The binder covers a mostly helical surface of the head decoration protein from Chitinophaga, where aromatic and aliphatic side chains lie among lysines, an arginine and polar groups, with loops alongside.

Target sequence: MAKTDNLILKESSGSIGRIMTITKKKSGKMLIGKHRGSSSVPPTDKQLDVQAKFKESIIYGKAVMADPALKALYAAAVKGDQTAYNLAVRDAFKAPEITKISTDLYTGLIGAAITVRAVDDFKVAGVRVAIYSAAGDLVEQGDAVLQANGLDWVYTATVANGEVAGSKVRAVAKDLPGNETVSEVIVA

Starting minibinder, 91 residues: SEFYERLVEKLAEEVVEMIIETGEWKSDGPIMKLFDKAYKEFERRMRPYRSRLSEEEYEKLYILFLEHFFEFLKKRLAEERKKEAKRKKKQ

Predicted structure:
């Protein structure tokens, strides 16, 4: 939960921007974002998110080097002049991508299938699927199962849904470092 | 040990200054290019020393380099943003 990236909280009364906000520290995690209240520059917000991601990726890479099993996993995948550390940092920096959510076989009957196609530069560690009724109520959620092609993850419905049209399917893909990518579609 | 540690810290700062001078940091979304550039500069500059370092020593030096690179880059970018804010405020 706490990612221990609190280095940027020291003396973080912040930039002069327009407002110096003394951020109340609750769990130490998201108050950093509010401290950036000097975001008078939109590219700065995007750049600061990237900088925070870079820092997190370095922390991940160090954790990989301290774990012999993870180190060996990345070491087996290196190419050319890379090091295991460099590959781990790169993998942590880039989140997986969801390229397609197929609901054409989701009939609302138990056993109906939803297919999520997800890719990552290293490894997609899992895909979760949540189905919401047209009224917005959660119908079900769970883990999808990776198919033999290594790309498609299938979620098989376990709860009947009488109002298929307008239902929302939310997919969350995770890679090994823990990056998440969310995509949603509405069932036609 | 101490020689190499100072060397890689100095190298990190030199790479950061090169990035600042060329303006590469201003482009949207190229942080991975900066990461790749930092790695390539580290490899190139450390090549004369590579045979004298174990794999473990080399990895530790690269980790130190990258940590210092990141911290120094953050500091320098914050300074550059202040300069730009002052310029616009006066206009």
């Amino acid at each position: 939960m706490a990612k221990t990236d609190n280095l940027i909280l020291k003396e973080s009364s912040g930039s002069i921007g327009r407002i110096m906000t003394i951020t109340k520290k609750k769990s130490g995690k998201m108050l950093i974002g509010k401290h950036r209240g000097s975001s008078s520059v939109p590219p700065t917000d995007k750049q600061l998110d990237v900088q925070a991601k870079f820092k997190e990726s370095i922390i991940y890479g160090k954790a990989v080097m301290a774990d012999p099993a993870l180190k060996a996993l990345y070491a087996a995948a290196v190419k050319g002049d890379q090091t295991a550390y460099n590959l781990a940092v790169r993998d942590a920096f880039k989140a997986p991508e969801i390229t397609k959510i197929s609901t054409d076989l989701y009939t609302g009957l138990i056993g109906a299938a939803i297919t999520v196609r997800a890719v990552d530069d290293f490894k997609v560690a899992g895909v979760r699927v949540a189905i919401y009724s047209a009224a917005g109520d959660l119908v079900e959620q769970g883990d999808a199962v990776l198919q033999a092609n290594g790309l498609d993850w299938v979620y098989t419905a376990t709860v009947a849904n009488g109002e298929v049209a307008g239902s929302k399917v939310r997919a969350v893909a995770k890679d090994l470092p823990g990056n998440e990518t969310v995509s949603e579609v509405i069932v036609a | 040990s101490e020689f190499y540690e100072r060397l890689v810290e100095k190298l990190a700062e030199e790479v950061v200054e090169m990035i600042i001078e060329t303006g590469e940091w201003k482009s949207d979304g190229p942080i991975m290019k900066l990461f790749d550039k930092a790695y390539k500069e580290f490899e190139r500059r450390m090549r004369p020393y590579r045979s004298r370092l174990s794999e473990e020593e080399y990895e530790k030096l690269y980790i130190l380099f990258l940590e210092h690179f990141f911290e120094f880059l953050k500091k320098r970018l914050a300074e550059e943003r202040k300069k730009e804010a002052k310029r616009k405020k006066k206009q």

The binder's second helix places Ile31, Met32 and Phe35 on a target patch that includes Val50, Phe54, Val89 and Phe93. Its third helix runs past target Tyr85, Lys62, Ile58 and Gln51. Every structure here, like every gain, loss or lack of change, is computed rather than measured. Each mutant is made from, and compared with, the best design so far, called the parent.

With tyrosine in place of Asp36 and asparagine in place of Tyr39, predicted affinity falls. In the parent, Asp36 forms a salt bridge with target Arg90, while Tyr39 rests against target Asn86 and hydrogen-bonds to the backbone of Asp81. Losing the charge and the ring's reach probably costs these interactions, but the mutant cannot be placed reliably.

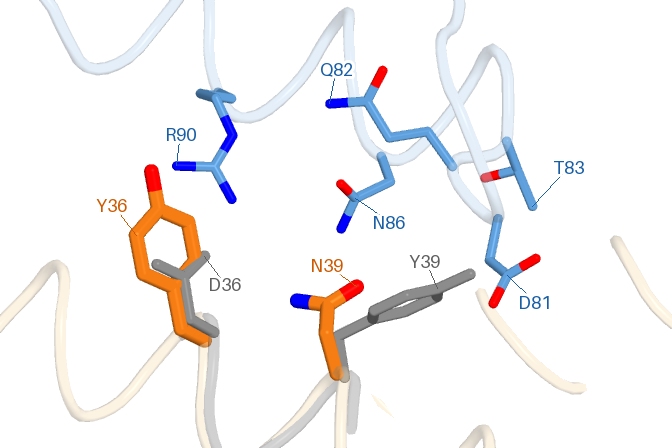
Tyrosine in place of Asp36 and asparagine in place of Tyr39, overlaid on the parent's pose near target Asp81, Asn86 and Arg90, with old side chains gray, new ones orange and target residues blue. In every panel, a dashed line is a polar contact in that particular model; the text counts only contacts that most of the models share.

Tyrosine in place of Trp25, together with aspartate in place of Phe70, is predicted to weaken binding. Trp25 is a loop residue without a lasting target contact, whereas Phe70 nestles among target Gln51, Phe54 and Lys55. The new arrangement is uncertain, but burying a carboxylate there would likely be costly.

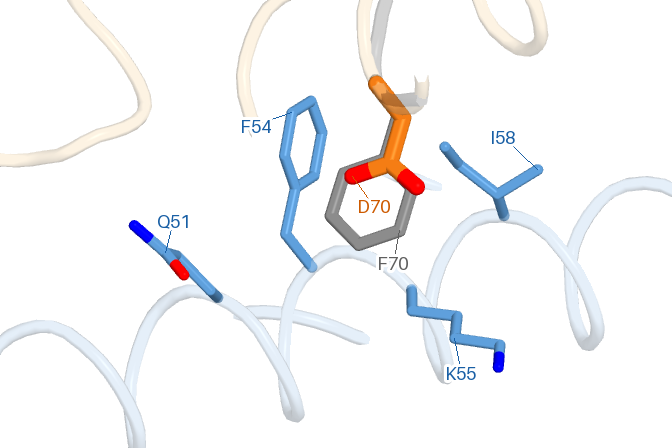
Aspartate in place of Phe70, overlaid near target Gln51, Phe54 and Lys55.

Predicted binding is greatly reduced by tyrosine in place of Ile63 and lysine in place of Leu66. Both original third-helix residues lean on target Tyr85, with Ile63 also meeting Lys62 and Leu66 meeting Ile58. Extra bulk and a positive charge may spoil this nonpolar fit, though no dependable pose shows how.

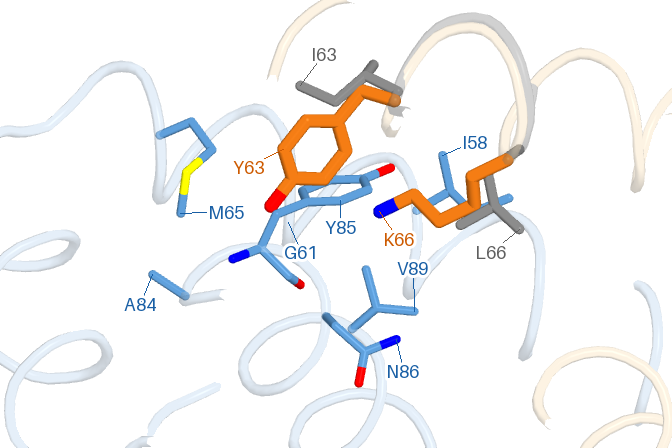
Tyrosine in place of Ile63 and lysine in place of Leu66, overlaid near target Ile58, Met65 and Tyr85.

Put asparagine in place of Asp36 and isoleucine in place of Glu67, and predicted affinity falls sharply. The parent's acids pair with target Arg90 and Lys62, respectively, and neither replacement can form a salt bridge. The mutant's pose is unresolved, but the result suggests that at least one of these charges matters.

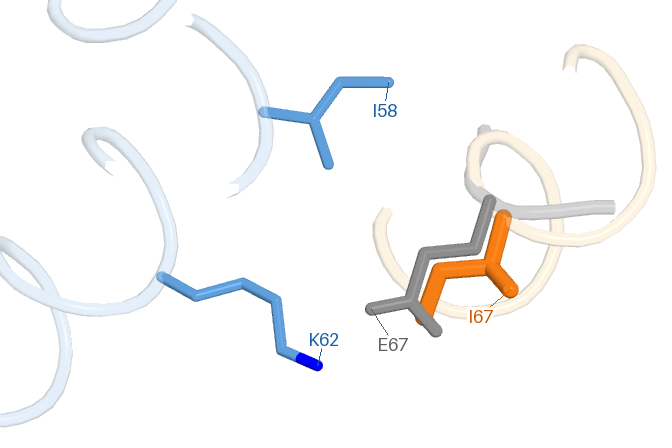
Isoleucine in place of Glu67, overlaid near target Ile58 and Lys62.

Serine in place of Ile31 and glutamine in place of Phe70 reduce predicted binding. Ile31 normally covers target Val50 and Phe93, and Phe70 lies against target Phe54. The new contacts are unclear, but smaller, polar side chains would presumably shield these hydrophobic groups less well.

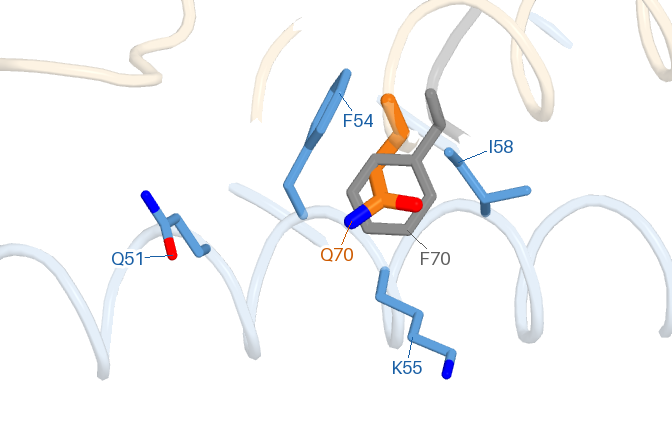
Glutamine in place of Phe70, with target Gln51, Phe54 and Lys55.

For aspartate in place of Glu43 and proline in place of Ile63, predicted affinity falls. Glu43 sits near the like charge of target Asp81, and aspartate keeps that charge. Proline lacks a backbone hydrogen-bond donor and may distort the third helix where Ile63 meets target Lys62 and Tyr85. No trustworthy pose is available to check this.

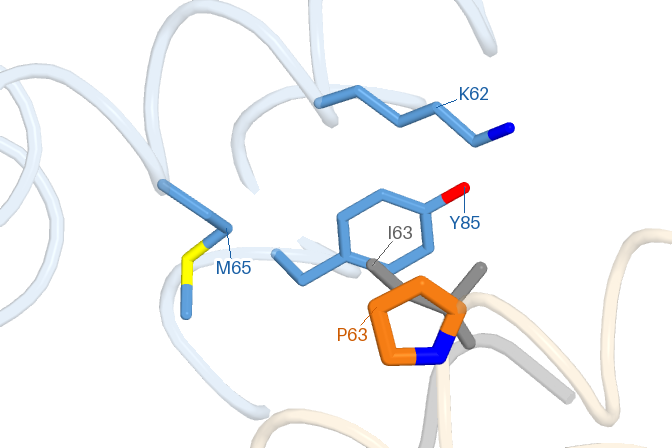
Proline in place of Ile63, with target Lys62, Met65 and Tyr85.

A mutant with lysine in place of Asp28 and alanine in place of Arg81 is predicted to bind more weakly. Asp28, in a loop, only grazes target Lys46, while Arg81 hydrogen-bonds to target Gln47. Alanine's side chain cannot make that bond, and lysine could add repulsion, although the mutant's placement is uncertain.

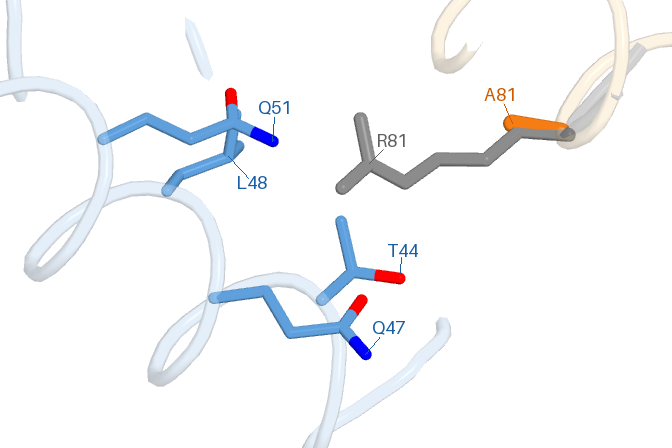
Alanine in place of Arg81, overlaid near target Gln47 and Gln51.

Predicted binding is essentially unchanged by tryptophan in place of Glu59 and aspartate in place of Ile63. The binder adopts a different pose. Glu59's salt bridge to target Lys71 gives way to tryptophan packing against target Lys62, Met65 and Tyr85, while position 63 trades its packing for a salt bridge to Lys62. These exchanges may offset each other. The starting design remains the parent.

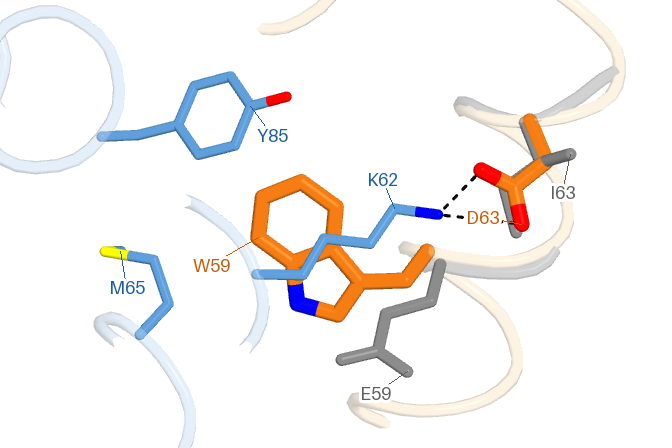
Tryptophan in place of Glu59 and aspartate in place of Ile63, in the mutant's pose, with target Lys62, Met65 and Tyr85.

With tyrosine in place of Asp28 and threonine in place of Lys74, predicted affinity rises. Local contacts do not explain it: Tyr28 has no stable partner, and Thr74, like the lysine, merely brushes target Gln51. The binder shifts, however, bringing Ile31 and Met32 onto target Phe54 and Ile63 onto target Met65, while its Phe69 leaves Phe54. This repacking may supply the benefit. Both mutations carry forward.

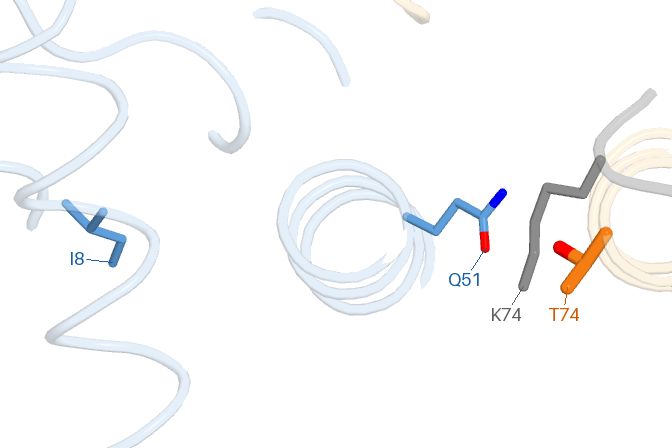
Threonine in place of Lys74, with target Ile8 and Gln51.

Methionine in place of Phe35, alongside serine in place of Glu59, is predicted to weaken binding greatly. Phe35 spans target Phe54, Asn86, Val89 and Arg90; in the mutant's different pose, methionine meets Phe54 and Phe93. Ser59 hydrogen-bonds to target Thr83 and touches Tyr85, replacing glutamate's contacts with Met65 and Lys71. Losing the broad ring, the salt bridge or both could unseat the binder.

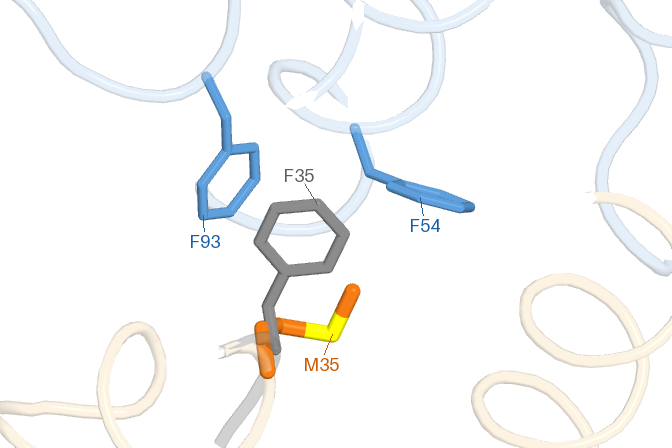
Methionine in place of Phe35, in the mutant's pose, with target Phe54 and Phe93.

Lysine in place of Glu43 and glutamine in place of Arg81 improve predicted binding. Glu43 has no persistent contact in this parent, whereas Lys43 just reaches target Asp81, plausibly giving a better charge match. Binder Gln81 preserves the hydrogen bond to target Gln47. The pose adjusts, and Phe35 loses contact with target Arg90. Neither mutation can be credited alone, and this mutant becomes the parent.

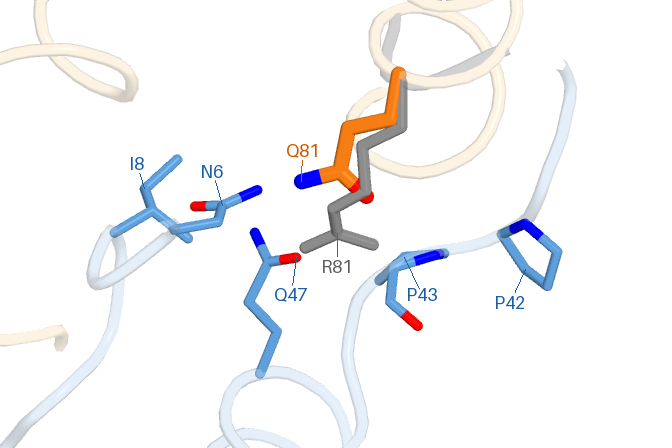
Glutamine in place of Arg81, in the mutant's pose, with target Pro42, Pro43 and Gln47.

Tryptophan in place of Phe69, paired with arginine in place of Lys88, is predicted to strengthen binding. The parent's Phe69 has no steady partner, but tryptophan reaches target Phe54 as the binder shifts and its Leu66 leaves target Ile58. Position 88 makes no lasting contact either way, so the larger ring is the likelier cause. Both mutations are kept.

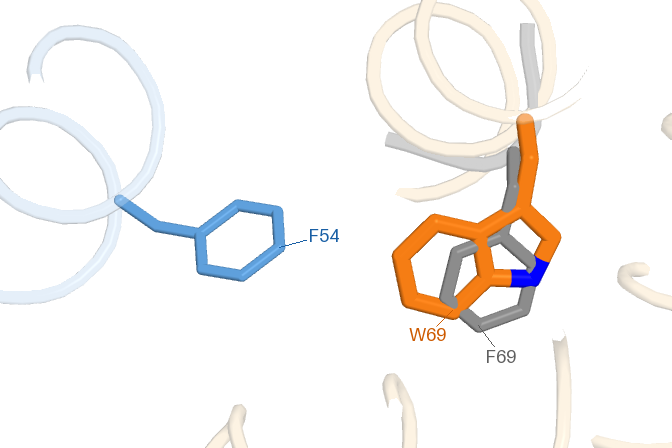
Tryptophan in place of Phe69, with target Phe54.

Predicted affinity holds roughly steady with glutamine in place of Tyr28 and tyrosine in place of Gln81. Position 28 stays unengaged. Gln81 now rests on target Pro43, and in a shifted pose tyrosine adds contact with Pro42 and a hydrogen bond to Gln47. These additions bring no evident advantage, so the parent stands.

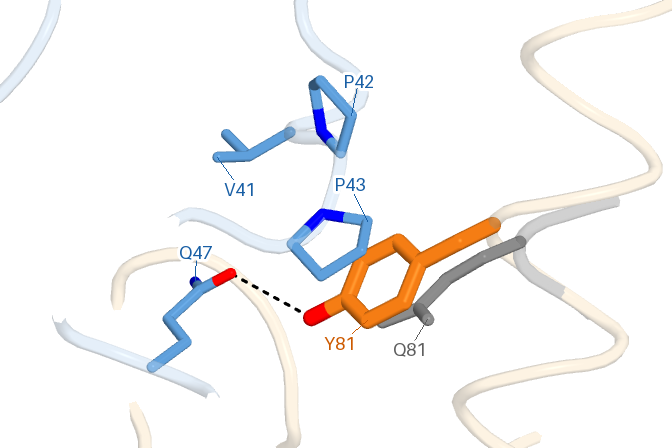
Tyrosine in place of Gln81, with target Pro42, Pro43 and Gln47.

Lysine in place of Tyr28 and glutamine in place of Glu59 leave predicted binding about the same. Neither loop residue holds the target. Gln59 replaces the salt bridge to target Lys71 with a hydrogen bond and gives up Met65, while binder Gln81 leaves target Pro43. A neutral polar partner may therefore suffice for Lys71. The parent is retained.

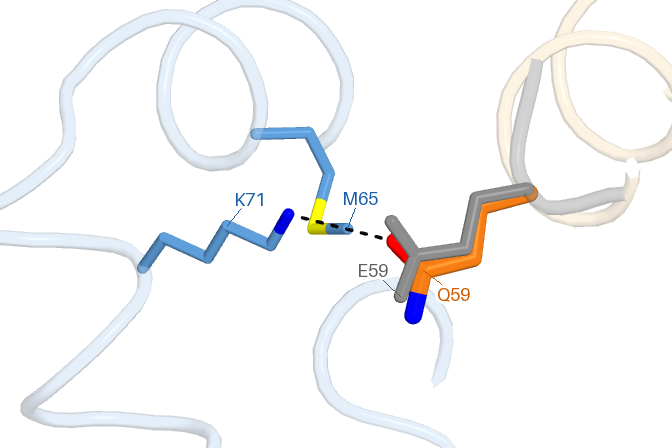
Glutamine in place of Glu59, with target Met65 and Lys71.

With phenylalanine in place of Tyr28 and aspartate in place of Phe35, predicted binding is reduced. Position 28 again finds no partner. Asp35 still touches target Phe54 but loses Asn86 and Val89, suggesting that a short, charged group covers this patch poorly. As the pose shifts, binder Tyr39 takes over Tyr62's packing against Asn86, and Leu66 regains target Ile58.

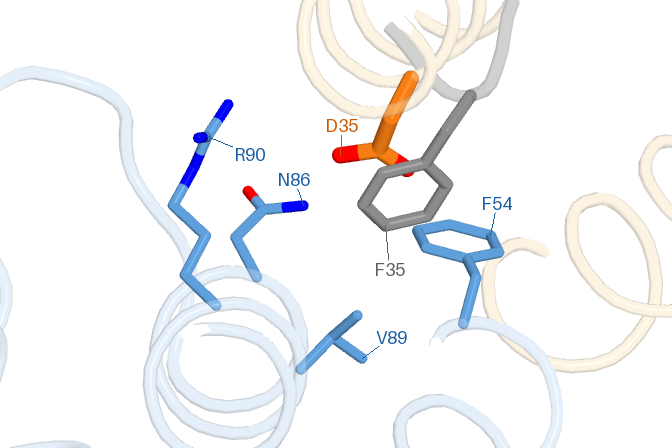
Aspartate in place of Phe35, with target Phe54, Asn86, Val89 and Arg90.

For asparagine in place of both Lys26 and Thr74, predicted affinity is little changed. Loop position 26 remains without a stable contact, and Asn74 lies against target Gln51 as threonine does in this parent. A shift brings binder Tyr28 onto target Val50 without apparent benefit, and neither mutation is kept.

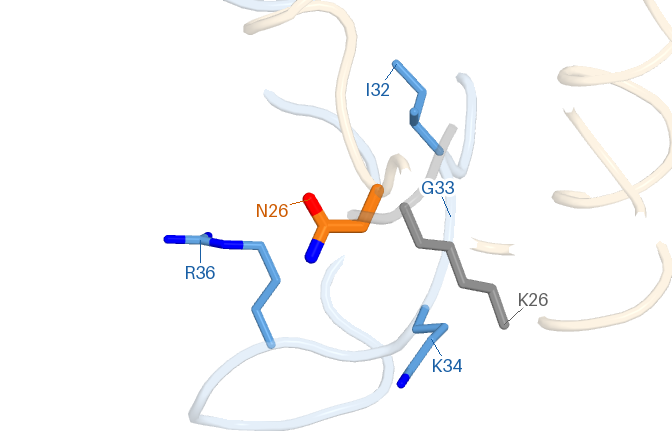
Asparagine in place of Lys26, in the mutant's pose, with target Ile32, Lys34 and Arg36.

The best design thus carries Tyr28, Lys43, Trp69, Thr74, Gln81 and Arg88. Its predicted binding is greatly improved over the start, and its interface is confidently modelled.

Final sequence: SEFYERLVEKLAEEVVEMIIETGEWKSYGPIMKLFDKAYKEFKRRMRPYRSRLSEEEYEKLYILFLEHWFEFLTKRLAEEQKKEAKRRKKQ

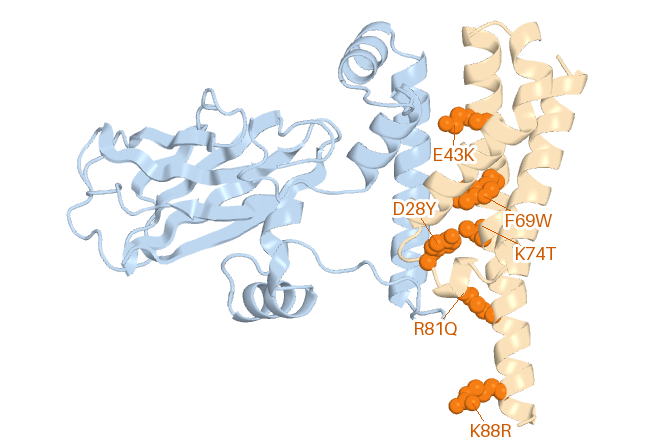
The final complex, with the target pale blue, the binder pale orange and side chains that differ from the start as orange spheres.

The predictions favor a binder that surrounds target Phe54 with hydrophobic side chains: Ile31, Met32 and the aromatic Phe35, Trp69 and Phe70. Binder Tyr62, Ile63 and Leu66 cover a second patch around target Tyr85. At the edges, complementary charges are favored, with Asp36 facing target Arg90, Glu67 facing target Lys62, and Lys43 forming a salt bridge with target Asp81 in the final model. Binder Tyr39 hydrogen-bonds to that aspartate's backbone, and position 59 appears to accept glutamate or glutamine opposite target Lys71. Binder positions 28, 74 and 81 tolerate some variety.

Because the mutations come in pairs, individual preferences remain inferences. With that limit, the predictions argue against replacing the rings at binder positions 35 and 70 with smaller or polar groups, removing the acids at 36 and 67, and putting lysine at 66 or proline at 63.